Interviewer: A methionine on one helix of the target offers its flexible, oily side chain to several residues of a nanobody. The target is a polyketide synthase thioesterase domain-containing protein.

Its sequence is: MNSTWFRRFTTGAGNGPRLVCFPHAGGSATAYVQLARTLPADFDVLSVQYPGRQDRYREAPFTDLAPLVEAVAEELADVLAAEPGRPYALFGHSMGALVAYETARLLARGELPGPQRLFLSGRGAPLPGAGGHDGLYEDDDVLAEVRRLGGTDQAMLDNPEVLEMVLPALRADYGALATYRWREGEPLTAAVTVLVGDCDPMVSVQEAQTWREHTSGEFALKVFSGGHFYLVDHVGQVAAAVTEGLLAGSASS

The starting nanobody is: EVQLVESGGRLVRTGGSLRLSCAASGFTYPIDLMGWFRQAPGKEREVVAAILGYRGPTWHADFVKGRFTISRDNAKNTVYLQMNSLKPEDTAVYYCAAGFHLLQLKADKFEYWGQGTQVTVSS

Predicted starting complex, target first:
């Protein structure tokens, strides 16, 4: 696999299922290193590296979600075609849940097999007519939202050089979320596991449950103690939920 | 296997200087954050300085600002802490750490740690 779009966290030789992970807004592929280390060693764990992060620093980040989804889906299709028949799932957190969902929708229109399961963390399903209204085009608004989510250290956000490094990606990602509009279509046939923190200021458990309407397959909901970044504090339980979902899907196919 | 190995800790006099090194190996993917922490006897670990990403900016705690400088040599996969104008209250075990949460400076958010190197500042 020669794509700049994926980072592999496995030692390479396993025959287990594949998991493709989608970072949150402003995040990088390494947001999933801890999860990958906790999953069974035979799982093949990939994480998406969006343009504008880490070793892709010099590339312009996407400012609209649809072109981002199209680029990821194209690169993922090449990965899937190299190992046809290998079962895989998608995991996405926050913005990454939306990117993963739309990637699965785009793949469903093609010839390659879809994912057996989506793990959608930290947000509710998109709704018709409900805007992804964030209004977060100003740097101060974006930074206030990042602080409200609780996934950052205030001392880092007070450093001008840190801000210069992280704001371009954050601005682009929140801009893409602000302009995103869900186009109604058929539910996915993939199974869906939704994961959410019980004190997440971005999404209630009830809002997280709305993903049920977006699949005709199996649906499960897992609730964790904590806020928007609950998964950082519950890596073992998240890995258990992922393992359960991937092994159950393998048995049913 | 990922390893972080610190070196350079020793006894120095007040006002002296010291350079700590942390050699990193076994990483097959980018590191979001490298940092130096310290732990004095009976105290919790506290962050001293951090350097972000590949070409990232540095951050220094207020209590060392102007005296300590973190730097990185990407070719050698090594992080340094230049410590100047040392004070007795800088006496601690200094730890190198690597984390994958770009904007997180709390110790429990760093996944890899070195064994530590002792710095002792005599009056």
């Amino acid at each position: 696999m020669n794509s700049t779009w994926f980072r592999r966290f496995t030692t390479g030789a396993g025959n287990g299922p594949r998991l493709v992970c989608f970072p949150h807004a402003g995040g990088s592929a390494t947001a999933y290193v801890q999860l990958a280390r906790t999953l069974p060693a035979d799982f093949d764990v990939l994480s998406v590296q969006y343009p504008g992060r880490q070793d892709r620093y010099r590339e312009a980040p996407f400012t609209d979600l649809a072109p981002l989804v199209e680029a990821v889906a194209e690169e993922l299709a090449d990965v899937l075609a190299a190992e046809p028949g290998r079962p895989y799932a998608l995991f996405g957190h926050s913005m990454g849940a939306l990117v993963a969902y739309e990637t699965a929708r785009l793949l469903a229109r093609g010839e390659l097999p879809g994912p057996q399961r989506l793990f959608l963390s930290g947000r509710g399903a998109p709704l018709p007519g409900a805007g992804g209204h964030d209004g977060l085009y100003e740097d101060d608004d974006v930074l206030a939202e990042v602080r409200r989510l609780g996934g950052t250290d205030q001392a880092m956000l007070d450093n001008p050089e840190v801000l210069e490094m992280v704001l371009p990606a954050l601005r682009a990602d929140y801009g893409a979320l602000a302009t995103y509009r869900w186009r109604e279509g058929e539910p996915l046939t993939a199974a869906v596991t939704v994961l959410v923190g019980d004190c997440d200021p971005m999404v209630s458990v009830q809002e997280a449950q709305t993903w049920r309407e977006h699949t005709s397959g199996e649906f499960a909901l897992k609730v964790f103690s904590g806020g928007h970044f609950y998964l950082v504090d519950h890596v073992g339980q998240v890995a258990a939920a992922v393992t359960e979902g991937l092994l159950a899907g393998s048995a049913s196919s | 296997e990922v390893q972080l190995v610190e070196s350079g800790g020793r006894l120095v006099r007040t006002g002296g200087s010291l350079r700590l090194s942390c050699a990193a190996s076994g990483f097959t993917y980018p590191i979001d954050l490298m940092g130096w922490f310290r732990q004095a006897p009976g105290k919790e670990r506290e962050v001293v300085a951090a350097i972000l990403g590949y070409r990232g900016p540095t951050w220094h705690a207020d209590f060392v600002k102007g005296r300590f400088t973190i730097s990185r040599d990407n070719a050698k996969n090594t992080v340094y802490l230049q410590m100047n104008s040392l004070k007795p209250e800088d006496t601690a075990v200094y730890y190198c750490a690597a984390g994958f949460h770009l904007l997180q400076l709390k110790a429990d958010k760093f996944e890899y740690w070195g064994q530590g190197t002792q710095v002792t500042v005599s009056s």

How should we read the comparisons?

Designer: Every structure and outcome here comes from calculation, with nothing measured. Replacements are always in the binder, and each trial is compared with the running best. Numbering is sequential along each chain, without an antibody scheme.

Interviewer: What comes of phenylalanine 100 to tyrosine and glutamate 111 to aspartate, in CDR3?

Designer: Predicted binding is stronger, and both carry forward. Tyr100 lies against target Thr30 and Val33, as phenylalanine does. The shorter Asp111 gives up a salt bridge with target Arg37 but hydrogen-bonds to target Gln34. Either replacement could be responsible.

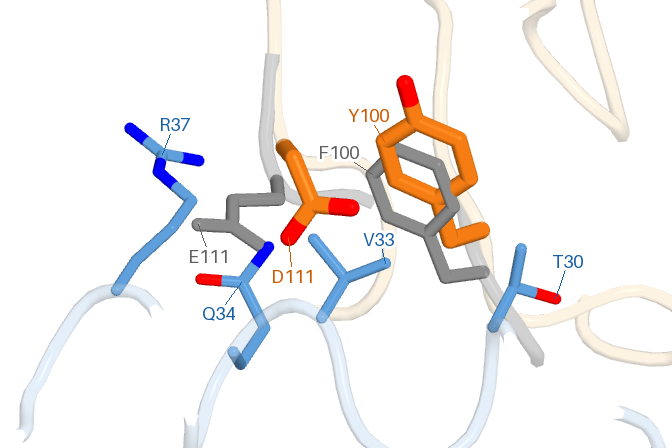
Phenylalanine 100 to tyrosine and glutamate 111 to aspartate, old side chains gray and new orange, with target Thr30, Val33, Gln34 and Arg37 blue. Only one of the repeated predictions is pictured each time, with dashes for its possible hydrogen bonds; the text follows the consensus of the predictions, so the two can differ.

Interviewer: And leucine 33 to proline in CDR1, with leucine 52 to asparagine in CDR2?

Designer: Predicted affinity falls sharply, and no reliable bound arrangement emerges. Leu52 rests against target Met156 and Met165, a greasy surface that probably suits asparagine poorly. Leu33 only grazes target Met156, but proline could distort the backbone.

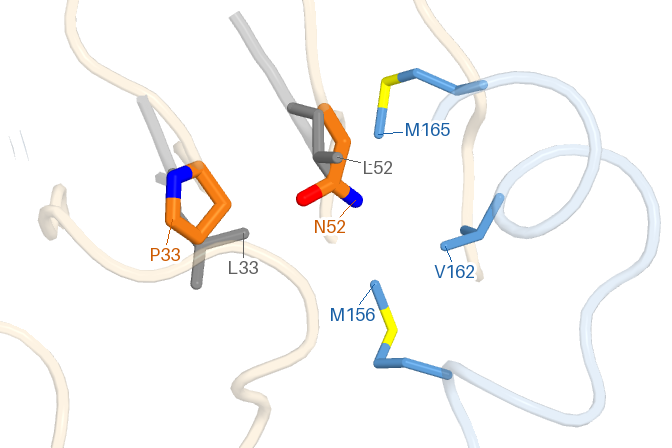
Leucine 33 to proline and leucine 52 to asparagine, with target Met156, Val162 and Met165.

Interviewer: What about aspartate 32 to histidine in CDR1 and proline 57 to lysine in CDR2?

Designer: The pair is predicted to be very harmful, leaving the binder's placement uncertain. Asp32 hydrogen-bonds to target Thr30 and Gln54, while Pro57 nestles against target Glu161, Val162 and Met165. Larger side chains may disrupt either patch.

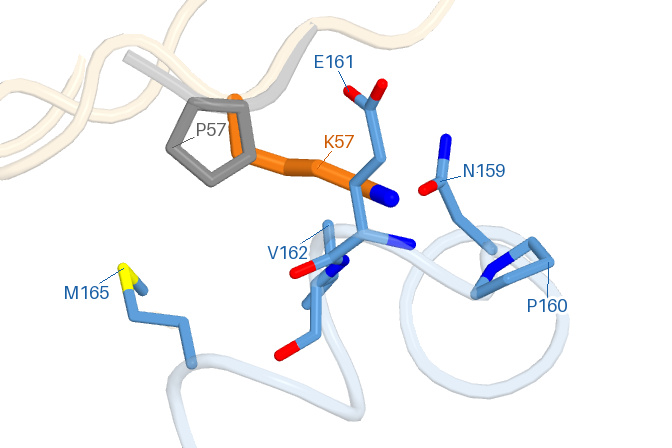
Proline 57 to lysine, overlaid on the earlier pose beside target Glu161, Val162 and Met165.

Interviewer: Suppose we take proline 57 to glutamate, with tyrosine 112 to arginine in CDR3?

Designer: Predicted binding is weaker. Of proline's target partners, Glu57 retains only Met165. Tyr112 touches and hydrogen-bonds to target Arg37, whereas Arg112 puts a positive charge beside it. Lost packing and repulsion are both plausible costs.

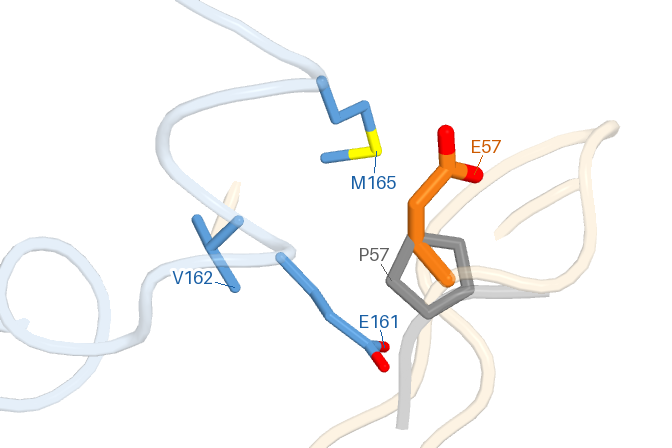
Proline 57 to glutamate, with target Glu161, Val162 and Met165.

Interviewer: How do threonine 28 to tyrosine in CDR1 and leucine 105 to lysine in CDR3 fare?

Designer: Predicted affinity falls steeply, with no dependable model of the complex. Thr28 merely brushes target Phe9, while Leu105 leans on target Asp153 and Met156. Lysine may be unwelcome beside that methionine, though the bulky tyrosine could also matter.

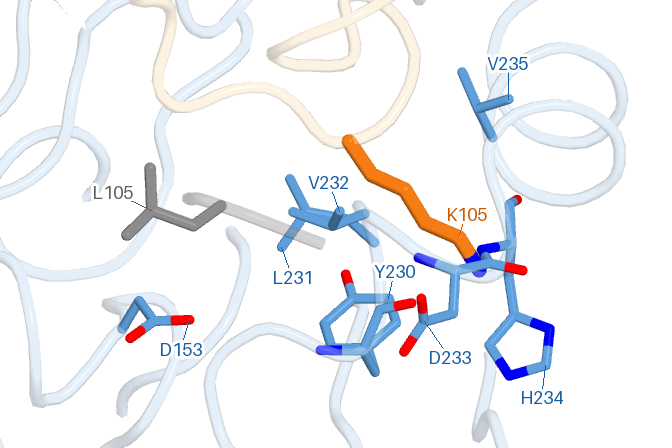
Leucine 105 to lysine, overlaid on the earlier pose with target Asp153, Val232 and Asp233.

Interviewer: And tyrosine 100 to asparagine with leucine 102 to tyrosine, both in CDR3?

Designer: Together they are predicted to be harmful. Asn100 still meets target Thr30 and Val33, and Tyr102 keeps target Met165 while adding neighbouring Val166. These contacts do not explain the decline.

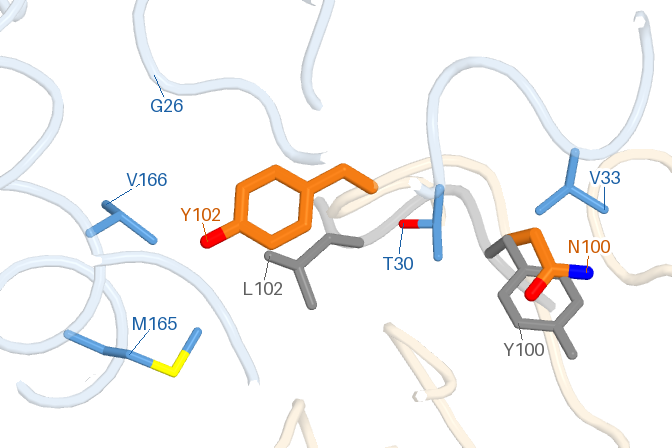
Tyrosine 100 to asparagine and leucine 102 to tyrosine, with target Thr30, Val33, Met165 and Val166.

Interviewer: What follows from leucine 102 to methionine and glutamine 104 to glycine?

Designer: Predicted binding is much weaker. Position 102 shifts from target Met165 to target Met156, and its backbone hydrogen-bonds to target Thr152. Gly104 loses glutamine's hydrogen bond to the backbone of target Gly151. Binder Leu103 also changes partners, suggesting that this stretch of CDR3 settles differently.

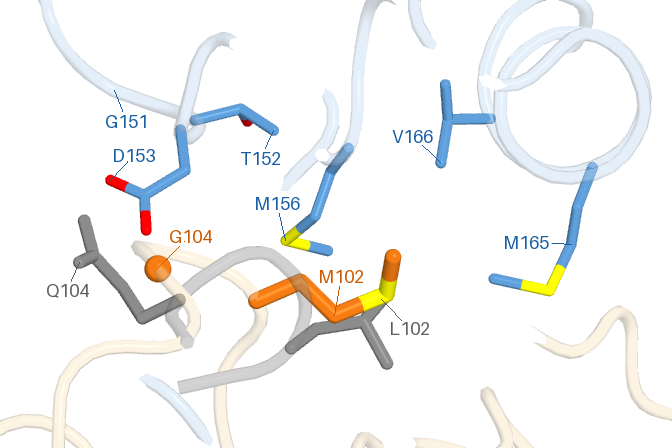
Leucine 102 to methionine and glutamine 104 to glycine, with target Gly151, Thr152, Met156 and Met165.

Interviewer: What about isoleucine 31 to phenylalanine in CDR1 and threonine 58 to alanine in CDR2?

Designer: Predicted affinity rises, and both join the running best. Position 31 has no lasting target contact either way. Position 58 hydrogen-bonds to target Asn159 through its backbone, which alanine preserves. Elsewhere, binder Gln104 settles against target Gly151 and binder Tyr112 hydrogen-bonds to target Gln34, so the benefit may be indirect.

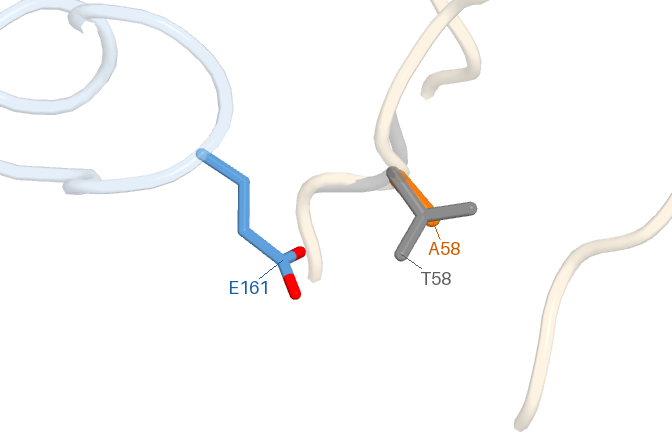
Threonine 58 to alanine, with target Glu161.

Interviewer: And glycine 56 to asparagine in CDR2, with histidine 101 to glycine in CDR3?

Designer: Predicted binding is much stronger, and both are kept. Gly56 skims target Met165, while Asn56 has no stable target partner. Gly101 gives up histidine's contact with target Val232, and binder Leu102 now lies against target Gly151, Phe229 and Val232. Binder Tyr29 also gains a hydrogen bond to the backbone of target Arg8. Glycine may make room for the leucine, although this trial does not separate the replacements.

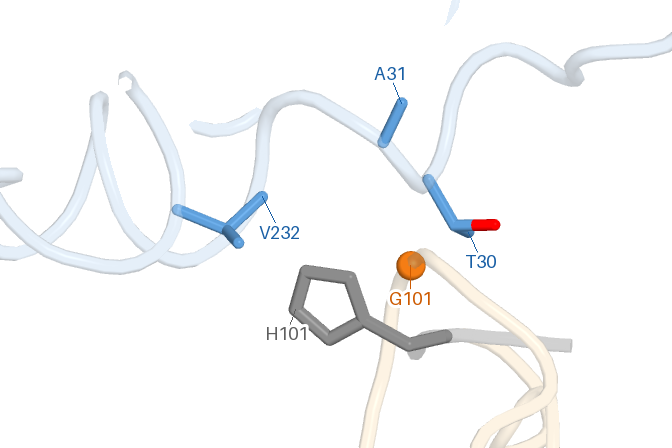
Histidine 101 to glycine, with target Thr30, Ala31 and Val232.

Interviewer: How about leucine 102 to lysine and leucine 105 to isoleucine?

Designer: Predicted affinity falls. Lys102 retains target Val232 but loses target Gly151 and Phe229. Ile105 keeps the backbone hydrogen bond to target Asp153 and the contact with target Met156. A charge on a nonpolar patch seems the likelier cost.

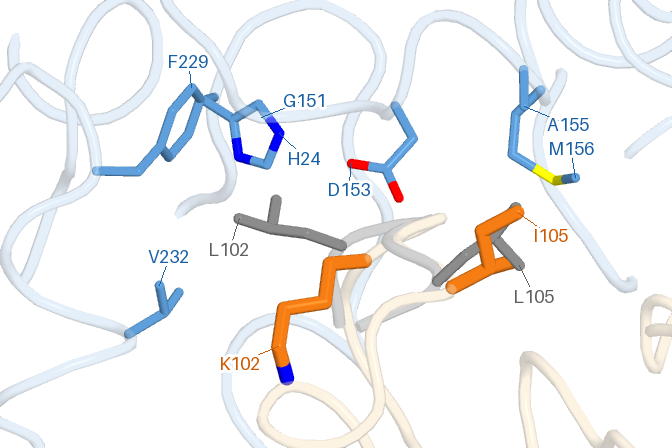
Leucine 102 to lysine and leucine 105 to isoleucine, with target Gly151, Asp153, Met156, Phe229 and Val232.

Interviewer: What happens with aspartate 32 to leucine and, in CDR2, arginine 55 to tyrosine?

Designer: The combination is predicted to be harmful. Leu32 cannot make aspartate's hydrogen bonds to target Thr30 and Gln54. Tyr55 preserves contact with target Tyr57 and Met165 and adds a hydrogen bond to the backbone of target Gln54, apparently without compensating.

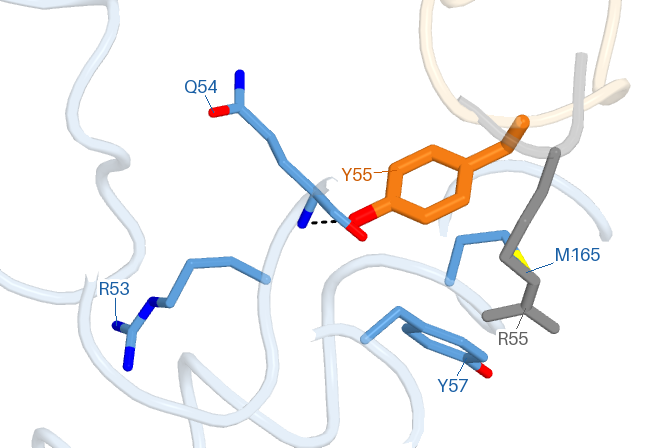
Arginine 55 to tyrosine, with target Gln54, Tyr57 and Met165.

Interviewer: And proline 57 to leucine with glycine 101 to phenylalanine?

Designer: Predicted binding is far weaker. Leu57 keeps proline's partners, but binder Ala58 loses its backbone hydrogen bond to target Asn159. Phe101 reaches target Val232, as histidine does. Proline may shape CDR2, and a ring at 101 may crowd CDR3.

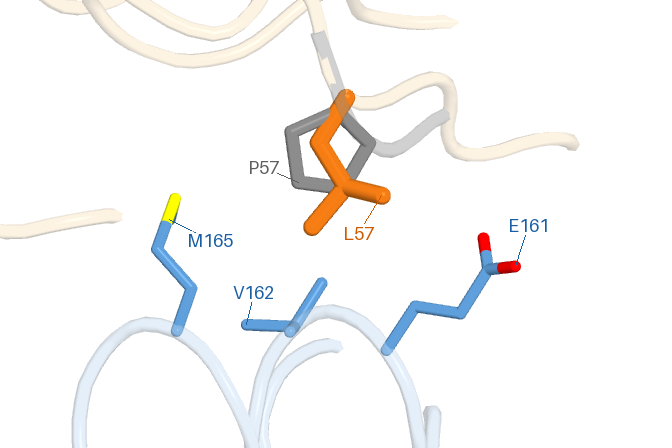
Proline 57 to leucine, with target Glu161, Val162 and Met165.

Interviewer: What of tyrosine 100 to glutamate and leucine 102 to valine?

Designer: Predicted affinity falls a long way. Glu100 leaves target Thr30, gaining a hydrogen bond to target Gln34 and a salt bridge with target Arg37. Val102 loses all of leucine's steady contacts, probably for lack of reach. New polar bonds need not repay lost packing, since they compete with water.

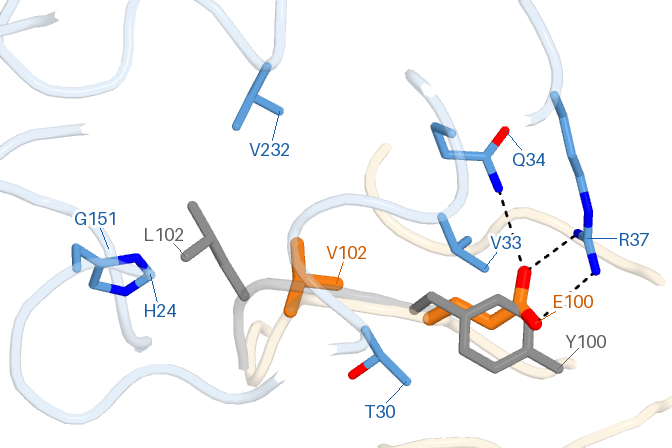
Tyrosine 100 to glutamate and leucine 102 to valine, with target Thr30, Gln34, Arg37 and Val232.

Interviewer: How does alanine 58 to phenylalanine do alongside glycine 101 to asparagine?

Designer: Binding is predicted to be weaker. Phe58 keeps the backbone bond to target Asn159, and Asn101 only grazes target Gly151. However, binder Leu102 loses target Val232, and binder Gln104 loses its hydrogen bond to the backbone of target Gly150, suggesting a disturbed CDR3.

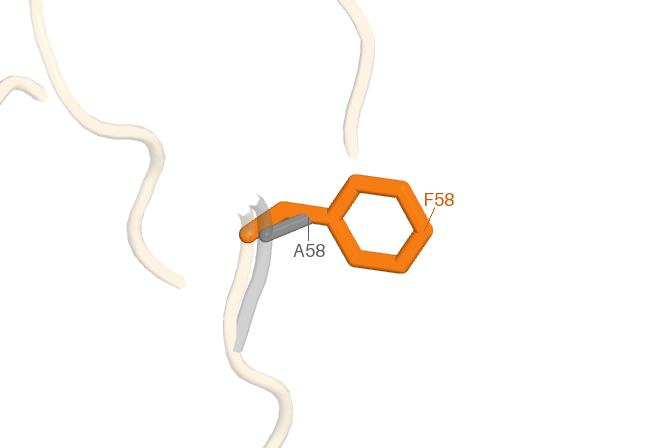
Alanine 58 to phenylalanine, with no target residue near enough to draw.

Interviewer: And proline 57 to asparagine with glycine 101 to leucine?

Designer: These are predicted to be harmful together. Asn57 hydrogen-bonds to the backbone of target Glu161 but loses target Val162, and binder Ala58 again loses its bond to target Asn159. Leu101 contacts target Val232, possibly crowding its own loop.

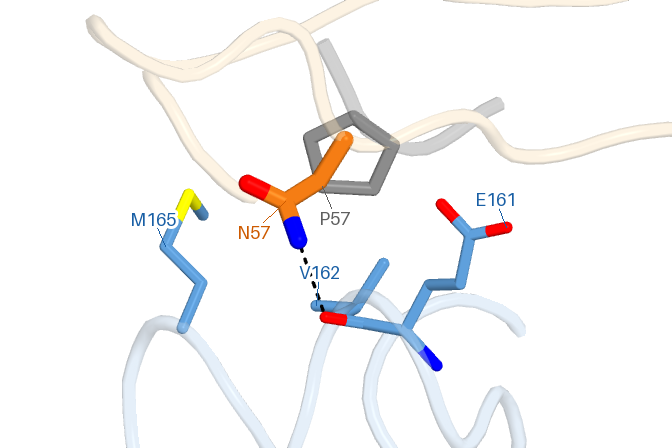
Proline 57 to asparagine, with target Glu161, Val162 and Met165.

Interviewer: What about aspartate 32 to tyrosine, with lysine 106 to valine in CDR3?

Designer: Predicted affinity falls. Tyr32 rests against target Gln54 and Met165 but lacks aspartate's hydrogen bonds. Position 106 hardly reaches target Asp153 either way, so those missing bonds are the likelier cause.

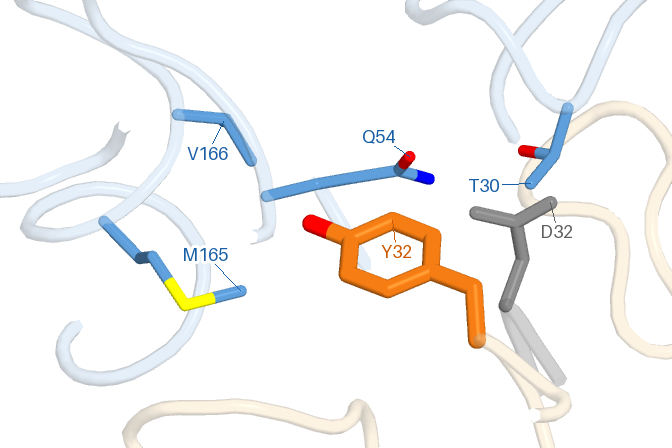
Aspartate 32 to tyrosine, with target Thr30, Gln54 and Met165.

Interviewer: And tyrosine 54 to glutamine in CDR2, with aspartate 111 to tyrosine?

Designer: Predicted binding is weaker. Binder Tyr54 lies against target Gln54 and Asp55, whereas its replacement only brushes the former. Tyr111 still touches target Gln34 but loses the hydrogen bond. Either loss could contribute.

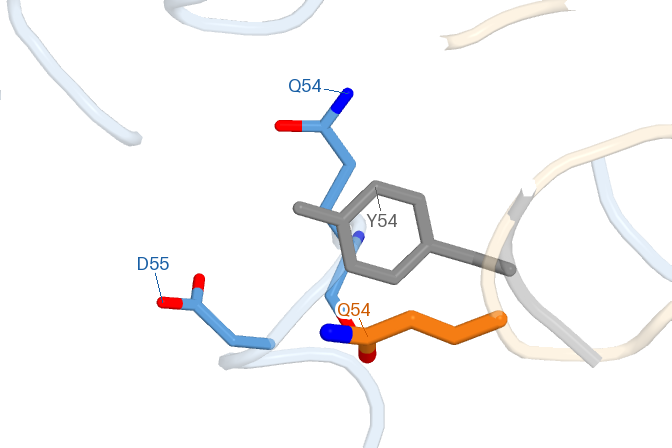
Binder tyrosine 54 to glutamine, with target Gln54 and Asp55.

Interviewer: Which design ranks highest overall?

Designer: The one carrying Phe31, Asn56, Ala58, Tyr100, Gly101 and Asp111. Its predicted binding is much stronger than the starting design's, and its interface is confidently modelled.

Its sequence is: EVQLVESGGRLVRTGGSLRLSCAASGFTYPFDLMGWFRQAPGKEREVVAAILGYRNPAWHADFVKGRFTISRDNAKNTVYLQMNSLKPEDTAVYYCAAGYGLLQLKADKFDYWGQGTQVTVSS

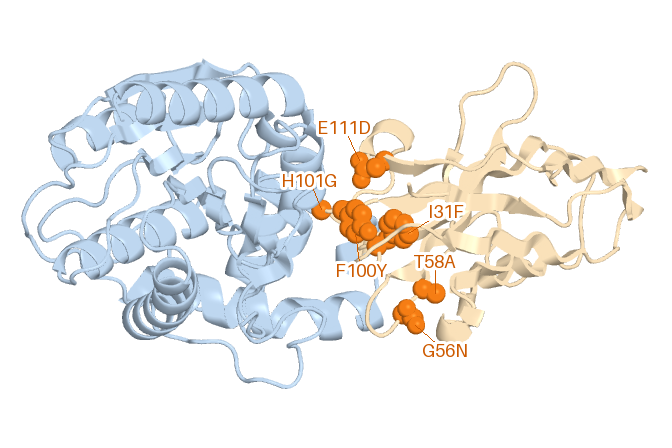
The whole final complex, target pale blue and binder pale orange, with side chains that differ from the start as orange spheres.

Interviewer: So what does this target want from a binder?

Designer: Because replacements come in pairs, single-position preferences are inferences. The predictions favor nonpolar side chains on the target's greasy patches: binder Leu52 and Pro57 against target Val162 and Met165, binder Trp59 and Leu105 against target Met156, and binder Leu102 against target Phe229 and Val232, with glycine preceding it.

They also favor aromatic rings at binder positions 54, 100 and 112, and short acids at 32 and 111, hydrogen-bonding to target Thr30, Gln54 and Gln34. Binder Gln104 holds the backbone of target Gly150, while the binder's own backbone holds target Asp153 and Asn159.

They disfavor designs that replace binder Pro57 or Asp32, add a side chain at 101, shorten or charge 102, or put a positive charge beside target Arg37.